Designing a nanobody against a tautomerase family protein

The target is a tautomerase family protein from Achromobacter insolitus: MPHIVVHLSGQSDDAINRRVVQAVAGLTQSVLGKQLPVIAITLQHIPHDRWFIGGRPLSELGQNAFHLDISVTDETNTKAEKARYIKGRS

The starting nanobody, numbered sequentially rather than by an antibody scheme, is: QVQLQESGGGLVQAGGSLRLSCTTSGLTSSINDVSWFRQAPGEEREFVGAIVLVNGNLDYADSVKGRFTISRDNAKNTFYLQMNSLKTEDTAVYYCAALRLRIGGASGWNIYWGQGTQVTVSS

The two are predicted to dock like this:
């Protein structure tokens, strides 16, 4: 069963959270295709002054960030499938 | 540049219908959904509904389920909110929005808002 931790920059906003969870779930179904178990998604919110890119905080950069930590315990998903998932929307 | 423009707002009697349009440009593969929100004076922004672009899945707030329907016309780059059985509490400025989740490279997220269109439901 896929377990995904989504790290979002900034304050929690229920409407944005709902949108992000639906987007991540849709991408997971699209890429993994044959894997239709309940996808477990958790959210963590990290303040803009606590998230650094290139040594500078997001509060200075004026940017939002997000990150996905993906744990798949089913060995039928290959390394290529996981890599395609990470790149699938860029 | 992602841009969204709402149209179709107006005055309508309770029980009536209205269709809003959200004309989009610059939607890239990193845009995950197009959604509708509304805001009445002095209230916080409220989620109305959304369409997930990768699979067409629809999500609606409980307050509008069965009355509102979202659809899209890819040829016109336009999303619609069909509002039926309108109530006075549906009076608000309606906004469309696009959620961008950029995965890989410089990962990030953005939400892009239209300017809004007023819907007024009279009793």
């Amino acid at each position: 069963m896929p377990h995904i931790v989504v790290h979002l920059s900034g304050q929690s906003d229920d409407a944005i959270n709902r949108r992000v969870v639906q987007a991540v779930a849709g991408l997971t179904q699209s890429v993994l295709g044959k894997q239709l178990p309940v996808i477990a998604i958790t959210l963590q919110h990290i303040p803009h002054d606590r998230w650094f890119i290139g040594g500078r905080p997001l509060s200075e950069l004026g940017q939002n960030a997000f990150h996905l930590d993906i744990s798949v315990t089913d060995e039928t998903n290959t390394k290529a499938e996981k890599a395609r998932y990470i790149k699938g929307r860029s | 540049q992602v841009q969204l423009q709402e149209s179709g707002g107006g005055l309508v009697q309770a029980g009536g219908s209205l269709r809003l349009s959200c004309t989009t440009s610059g939607l890239t593969s990193s845009i995950n959904d197009v959604s509708w929100f509304r805001q009445a004076p002095g209230e916080e922004r409220e989620f109305v509904g959304a369409i997930v672009l990768v699979n067409g899945n629809l999500d609606y707030a409980d307050s509008v389920k069965g009355r509102f329907t979202i659809s899209r016309d890819n040829a016109k780059n336009t999303f619609y909110l069909q509002m039926n059985s309108l109530k006075t509490e549906d009076t608000a400025v309606y906004y469309c929005a696009a959620l961008r989740l950029r995965i890989g490279g410089a990962s990030g997220w953005n939400i892009y808002w239209g300017q809004g269109t007023q819907v007024t439901v009279s009793s």

All structures and outcomes here, whether gains, losses or ties, are computed rather than measured.

Design 1. R102F, in the binder's CDR3, scores level with the starting design, which remains the incumbent (the best so far). Arg102 only grazes the target's Phe66, and phenylalanine does the same. Although nearby contacts shift, trading a positive charge for an aromatic ring makes little difference, probably because this side chain lies at the edge of the interface.

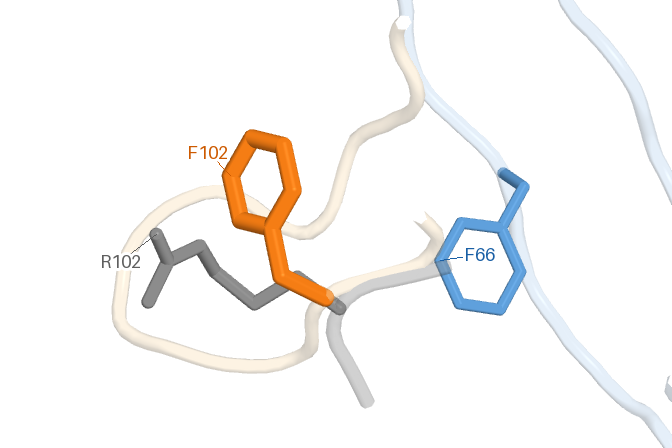
R102F beside target Phe66, with the old side chain gray, the new one orange and target residues blue. These views use one predicted model apiece and draw its polar contacts as dashes; the text follows the consensus of the predictions, so the two can differ.

Design 2. S30D+R102M brings no predicted change and is not kept. In CDR1, aspartate brushes the target's Arg89 just as serine did, forming no salt bridge despite the opposite charges. Methionine at binder position 102 likewise stays at the fringe of target Phe66.

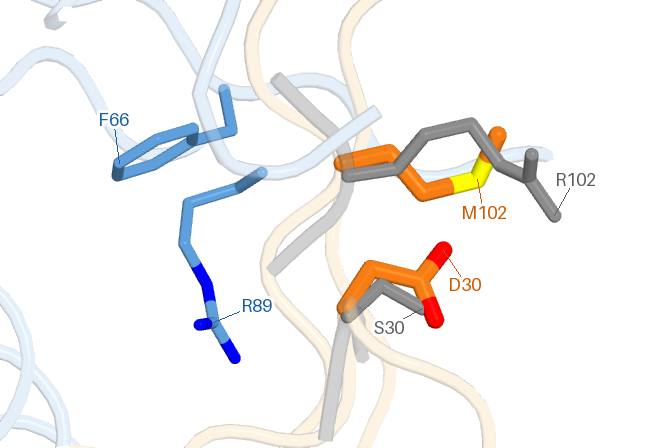
S30D+R102M with target Phe66 and Arg89.

Design 3. L101Q+R102N is expected to hurt, and the incumbent stands. The binder's Leu101, in CDR3, rests against target Phe66, but the edited nanobody cannot be placed reliably on the target. Since position 102 has tolerated other residues, the polar amide replacing leucine is the likelier cause, though this pair cannot separate the edits.

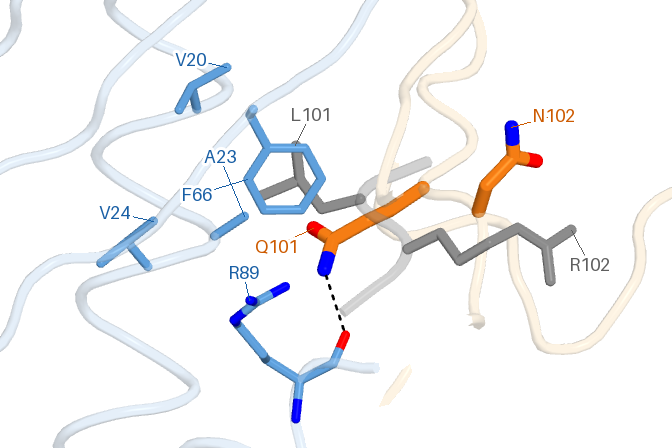
L101Q+R102N with target Val20, Ala23, Val24, Phe66 and Arg89.

Design 4. L99S gives a large predicted loss and is discarded. Leu99 of CDR3 lies against Arg19 and Val20 on a target helix, and with serine no dependable binding arrangement emerges. A short, polar side chain presumably cannot cover the valine and the hydrocarbon stem of the arginine as leucine does.

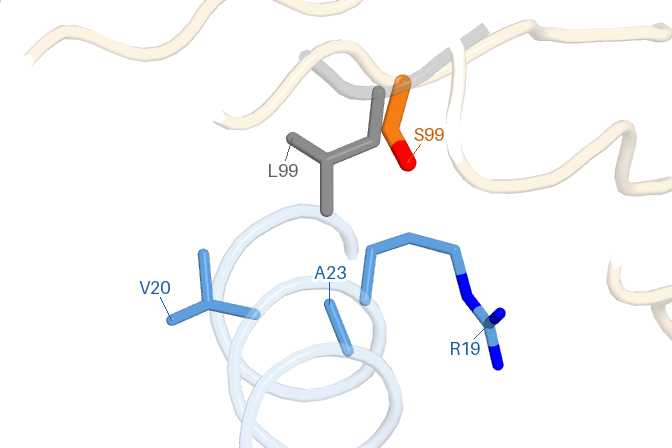
L99S with target Arg19, Val20 and Ala23.

Design 5. I103Y scores about the same as the incumbent and is not adopted. Ile103 of CDR3 contacts target Phe66 and Arg89. Tyrosine keeps these partners, reaches target Ile86 and Ser90, and makes a main-chain hydrogen bond with Arg89, while CDR2 picks up target Gln22 and Gln29. The contacts do not explain why this broader interface earns nothing.

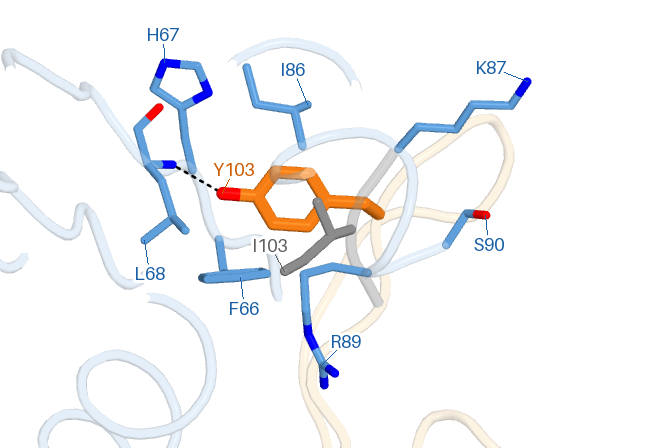
I103Y with target Phe66, His67, Leu68, Ile86, Arg89 and Ser90.

Design 6. L101I is expected neither to help nor to hurt, so leucine stays. Isoleucine leans on target Val20 instead of Phe66, and the binder's Trp109 loses its packing against target Ala65. An equally large hydrophobic side chain seems able to serve here, even with a different partner.

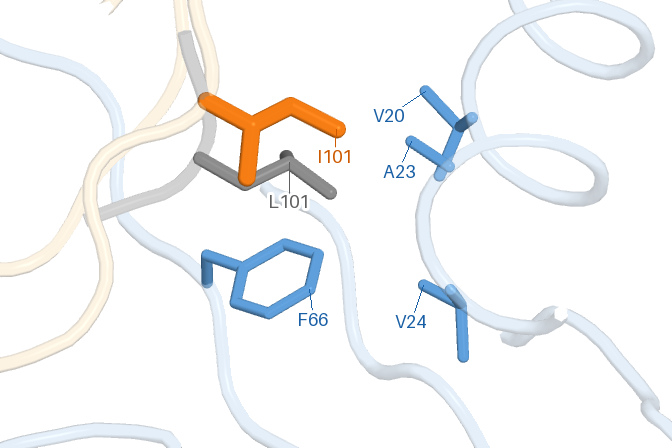
L101I with target Val20, Ala23, Val24 and Phe66.

Design 7. I103S+W109R scores far below the incumbent and is dropped. Trp109 of CDR3 ordinarily nestles among target Leu8, Ile16, Asn64, Ala65 and Phe66, with hydrogen bonds to Asn64 and the Ala65 backbone. With both it and the binder's Ile103 replaced, the modelled complex is too uncertain to read. Both edits remove hydrophobic surface, and either could contribute.

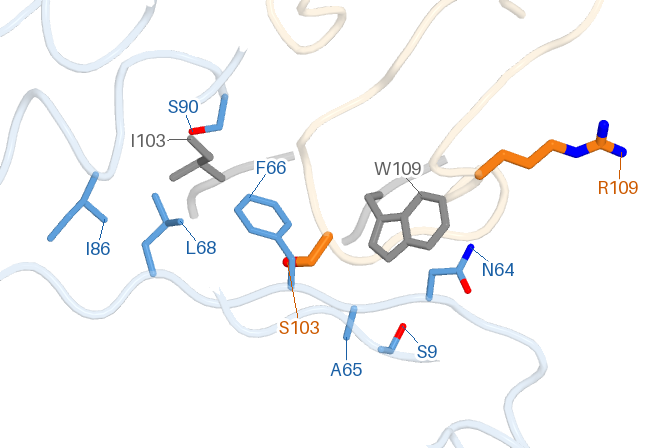
I103S+W109R laid onto the earlier design's pose, with target Ser9, Asn64, Ala65, Phe66, Leu68, Ile86 and Ser90.

Design 8. For L101I+S107P the predicted effect is neutral, and neither edit is retained. The binder's Ile101 now touches both Val20 and Phe66 of the target. In CDR3, Ser107 only skims target residues 64 to 66, whereas proline settles against Phe66. Binder Trp109 again loses its packing with target Ala65, which may offset the added contact.

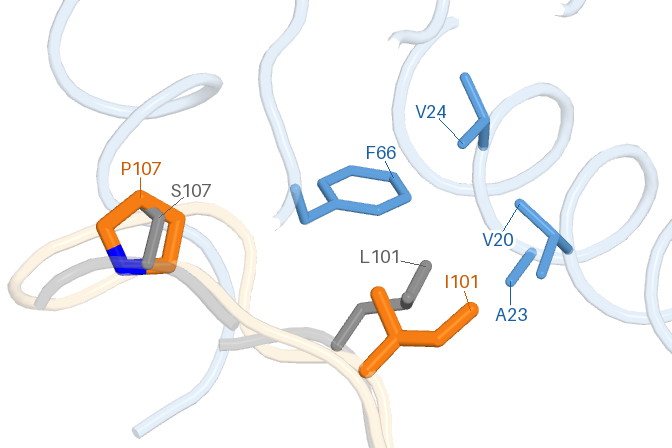
L101I+S107P with target Val20, Ala23, Val24 and Phe66.

Design 9. W109R alone is a predicted loss and is set aside. The tryptophan's contacts give way to an uncertain placement of the nanobody. A flexible, charged arginine is probably a poor substitute for a flat ring among target Leu8, Ile16 and Phe66. The loss is smaller than in design 7, suggesting that I103S added to the damage there.

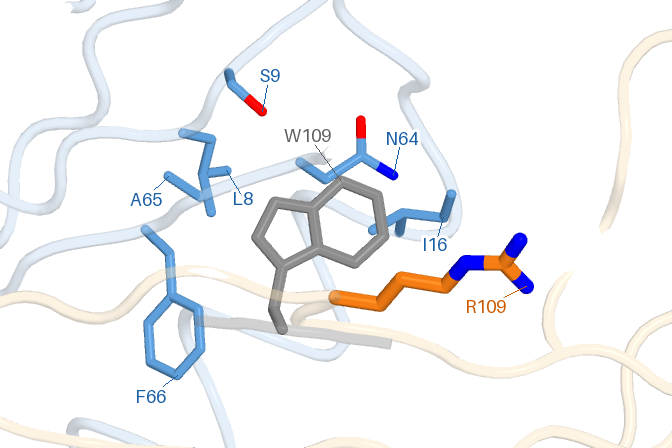
W109R with target Leu8, Ser9, Ile16, Asn64, Ala65 and Phe66.

Design 10. I103N is a predicted gain and becomes the incumbent. Asparagine preserves isoleucine's contacts with target Phe66 and Arg89, and adds hydrogen bonds to His67 and the Leu68 backbone, along with a main-chain bond to Arg89. Binder Val52, Leu101 and Arg102 also gain contact with target Gln22, Val20 and Ser90, respectively. The amide appears to suit polar groups along the target strand in a way that isoleucine and tyrosine do not, and serine may be too short to do so.

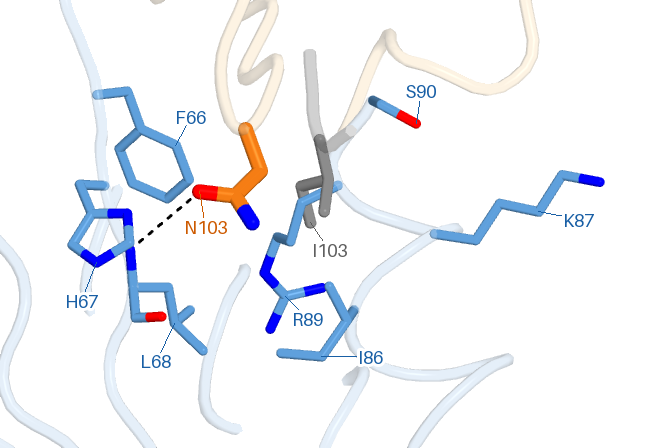
I103N with target Phe66, His67, Leu68, Ile86, Arg89 and Ser90.

Design 11. L101N is expected to hurt badly and is rejected. In the incumbent, binder Leu101 spans target Val20 and Phe66, and asparagine leaves the complex without a trustworthy model. The amide that helps two positions along seems misplaced here, between side chains that offer it no hydrogen bonds.

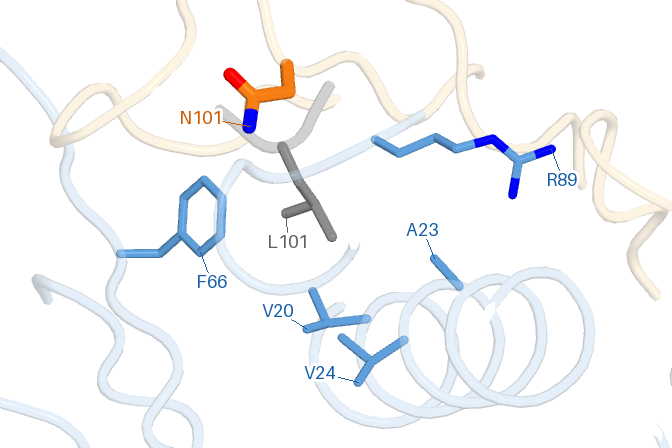
L101N with target Val20, Ala23, Val24, Phe66 and Arg89.

Design 12. L101Q scores far below the incumbent, which is unchanged. Leucine's contacts with target Val20 and Phe66 again give way to an unreliable placement, so a longer amide is no remedy. With isoleucine tolerated and both amides costly, binder position 101 appears to need hydrophobic character more than one exact shape.

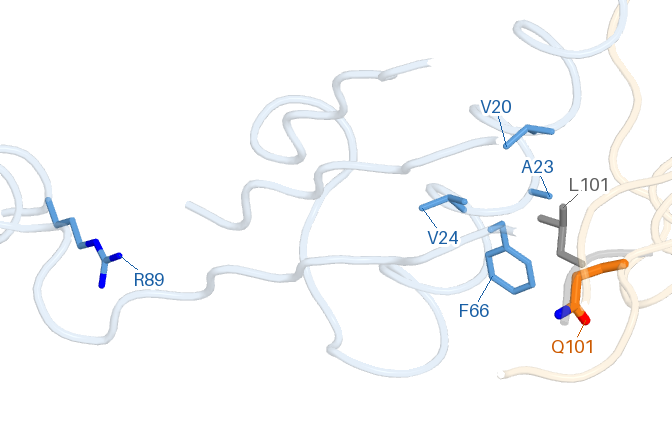
L101Q with target Val20, Ala23, Val24, Phe66 and Arg89.

Design 13. N110D produces neither a predicted gain nor a loss and is not kept. Asparagine and aspartate at this CDR3 position both make only glancing contact with target Asn64. The new charge probably remains exposed to water, where it matters little.

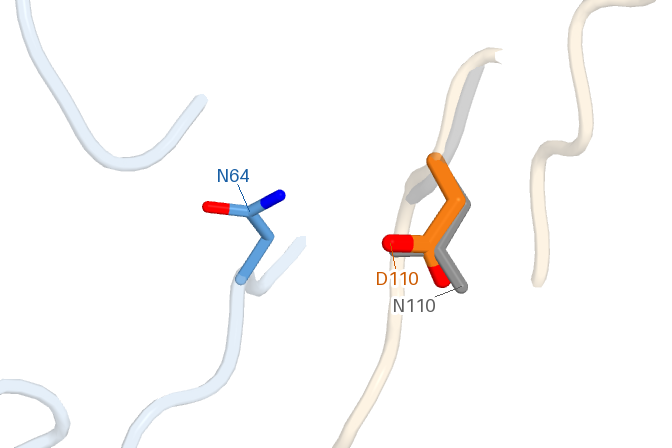
N110D beside target Asn64.

Design 14. With L99Q comes a large predicted loss, and the edit is discarded. Binder Leu99 covers target Arg19 and Val20, whereas the glutamine version finds no convincing position on the target. Glutamine is much nearer leucine's size than serine is, so the two losses together point to a need for nonpolar surface rather than bulk alone.

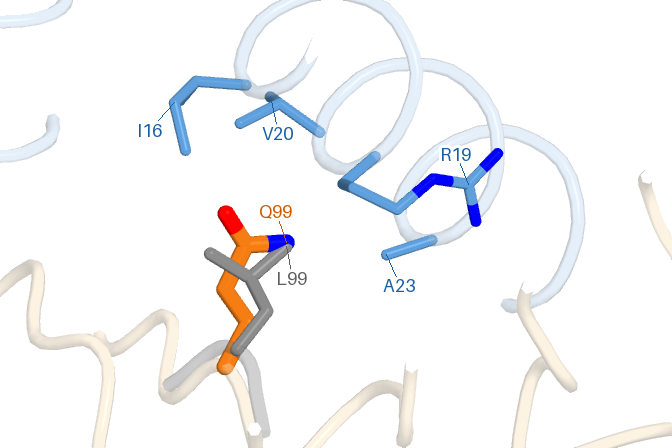
L99Q with target Ile16, Arg19, Val20 and Ala23.

Design 15. G108L+N110I ties with the incumbent and is not carried forward. Gly108 of CDR3 makes a main-chain hydrogen bond with target Asn64; leucine instead lies against Gln63 and Ala65, while binder Ile110 has no lasting partner. Binder Ser107 gains a main-chain bond to target Phe66, but binder Asn103 loses its bond to target His67. These and other exchanges may roughly cancel.

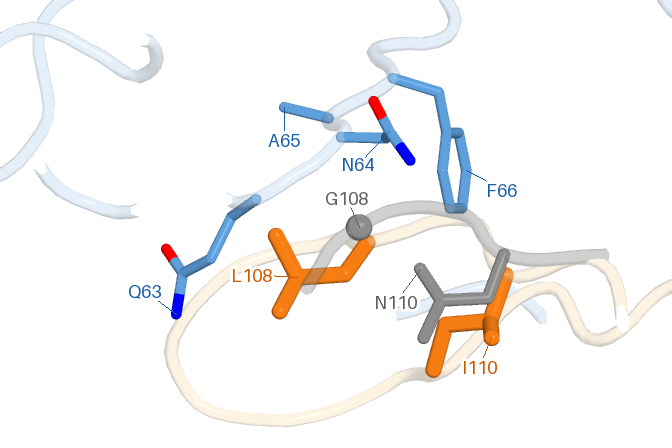
G108L+N110I with target Gln63, Asn64, Ala65 and Phe66.

Design 16. N57G leaves the prediction essentially unchanged, so asparagine stays. This CDR2 residue only just reaches target Gln29, and glycine makes no persistent contact at all. The side chain appears to contribute little in this incumbent.

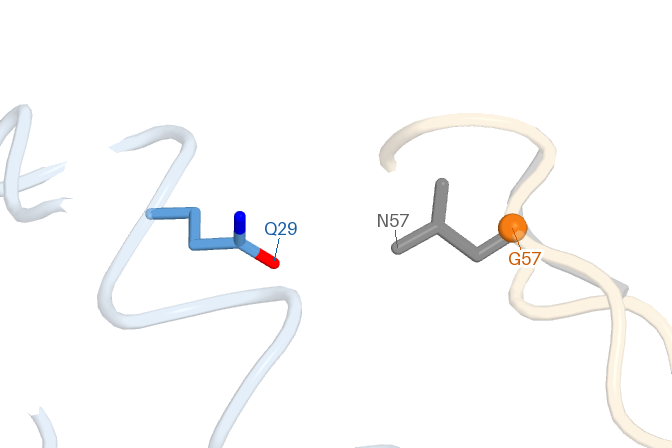
N57G beside target Gln29.

Design 17. A106L scores above the incumbent and replaces it. Ala106 of CDR3 scarcely meets target Gln63, whereas leucine lies against both Gln63 and Ile53, in the target's loops. Binder Ser107 also gains a hydrogen bond to Gln63. The longer side chain plausibly buries nonpolar surface that alanine cannot reach, outweighing the lost links from binder Arg102 to target Ser90 and from binder Asn103 to target His67.

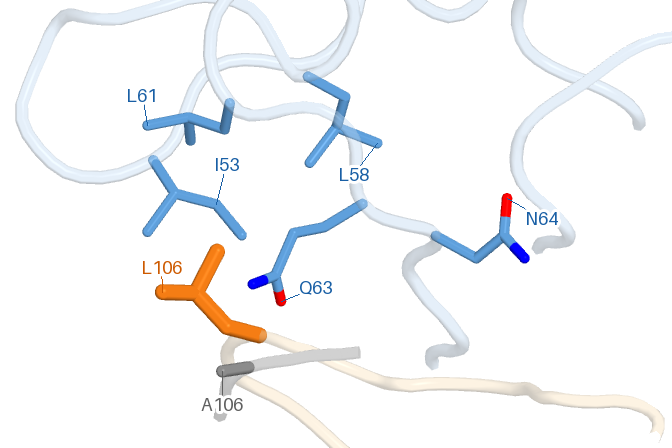
A106L with target Ile53, Leu58, Leu61, Gln63 and Asn64.

Design 18. N103I, which restores the original residue, is expected to hurt, and asparagine is retained. Binder Asn103 now contacts target Phe66 and Ile86 and bonds to the Leu68 backbone; isoleucine keeps only Phe66. Binder Ser107 and Trp109 gain contacts, but CDR2 loses its hold on target Gln22, Gly26 and Leu27. With the His67 bond already absent from the incumbent, the Leu68 bond looks like the more enduring source of asparagine's advantage.

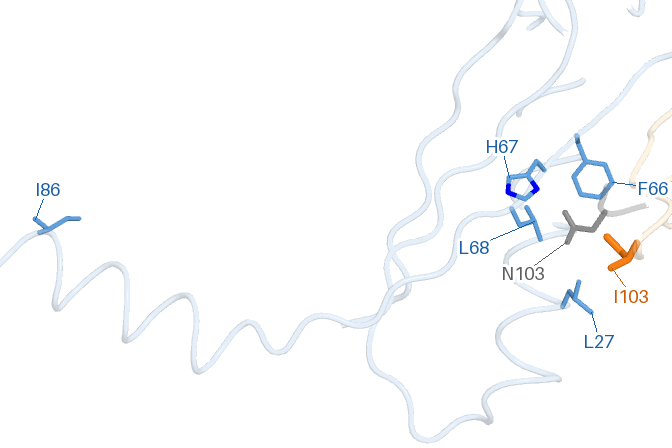
N103I with target Leu27, Phe66, His67, Leu68 and Ile86.

Design 19. S107D+I111L, both in CDR3, yields a predicted gain and becomes the incumbent. Aspartate keeps serine's main-chain hydrogen bonds to target Gln63 and Asn64 but loses the side-chain bond to Gln63. Leucine meets target Ile16 as isoleucine did, and binder Leu101 loses contact with target Val20. These contacts do not account for the improvement, and neither edit can be credited separately.

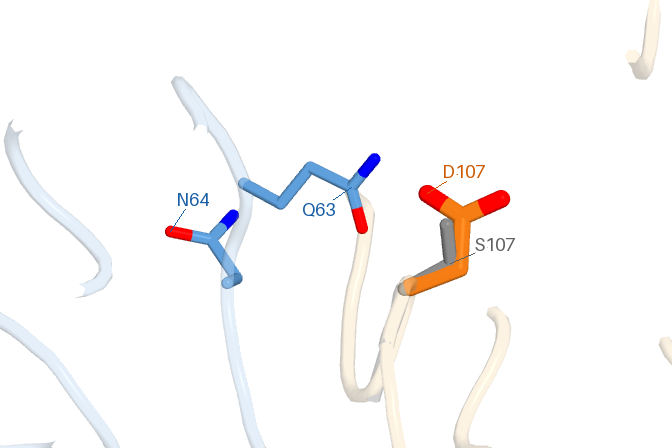
S107D with target Gln63 and Asn64.

The best design overall carries I103N+A106L+S107D+I111L. It scores far above the starting nanobody, although its modelled interface is only moderately certain.

Its sequence is: QVQLQESGGGLVQAGGSLRLSCTTSGLTSSINDVSWFRQAPGEEREFVGAIVLVNGNLDYADSVKGRFTISRDNAKNTFYLQMNSLKTEDTAVYYCAALRLRNGGLDGWNLYWGQGTQVTVSS

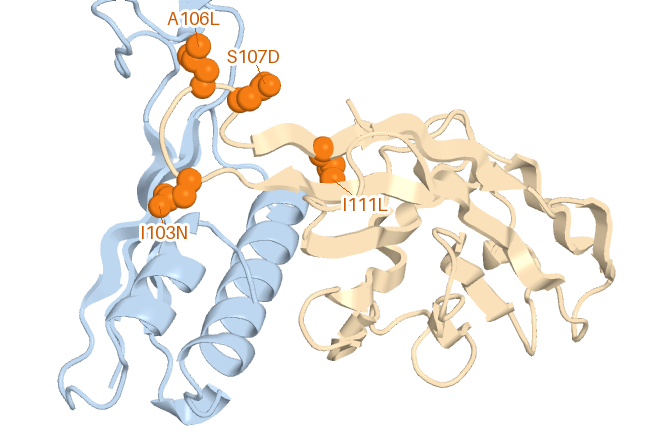
The whole final complex, with the target pale blue, the binder pale orange and side chains that differ from the start as orange spheres.

Against this target, the predictions favor a CDR3 with a hydrophobic core. That means leucine at binder position 99 against target Arg19 and Val20, leucine or isoleucine at 101 near Val20 and Phe66, and tryptophan at 109 among Leu8, Ile16 and Phe66. Around this core they favor asparagine at 103, bonding to the target's Leu68 backbone, and leucine at 106, reaching Ile53 and Gln63. Binder Asp107 and Leu111 are supported only as a pair.

Outside CDR3, the model has binder Asp33 and Asp59 forming salt bridges with target Arg19, with Asp59 also engaging Arg18. Binder Phe37, Phe47, Val52 and Val54 lie along the same target helix. These positions were never edited, so their importance is inferred from the structure alone.

The predictions argue against polar side chains at binder positions 99 and 101, arginine at 109, and a return to isoleucine at 103. They show little return from the edits tried at peripheral positions 30, 57, 102 and 110, and suggest that a side chain's chemical fit to its site matters more than extra contact alone.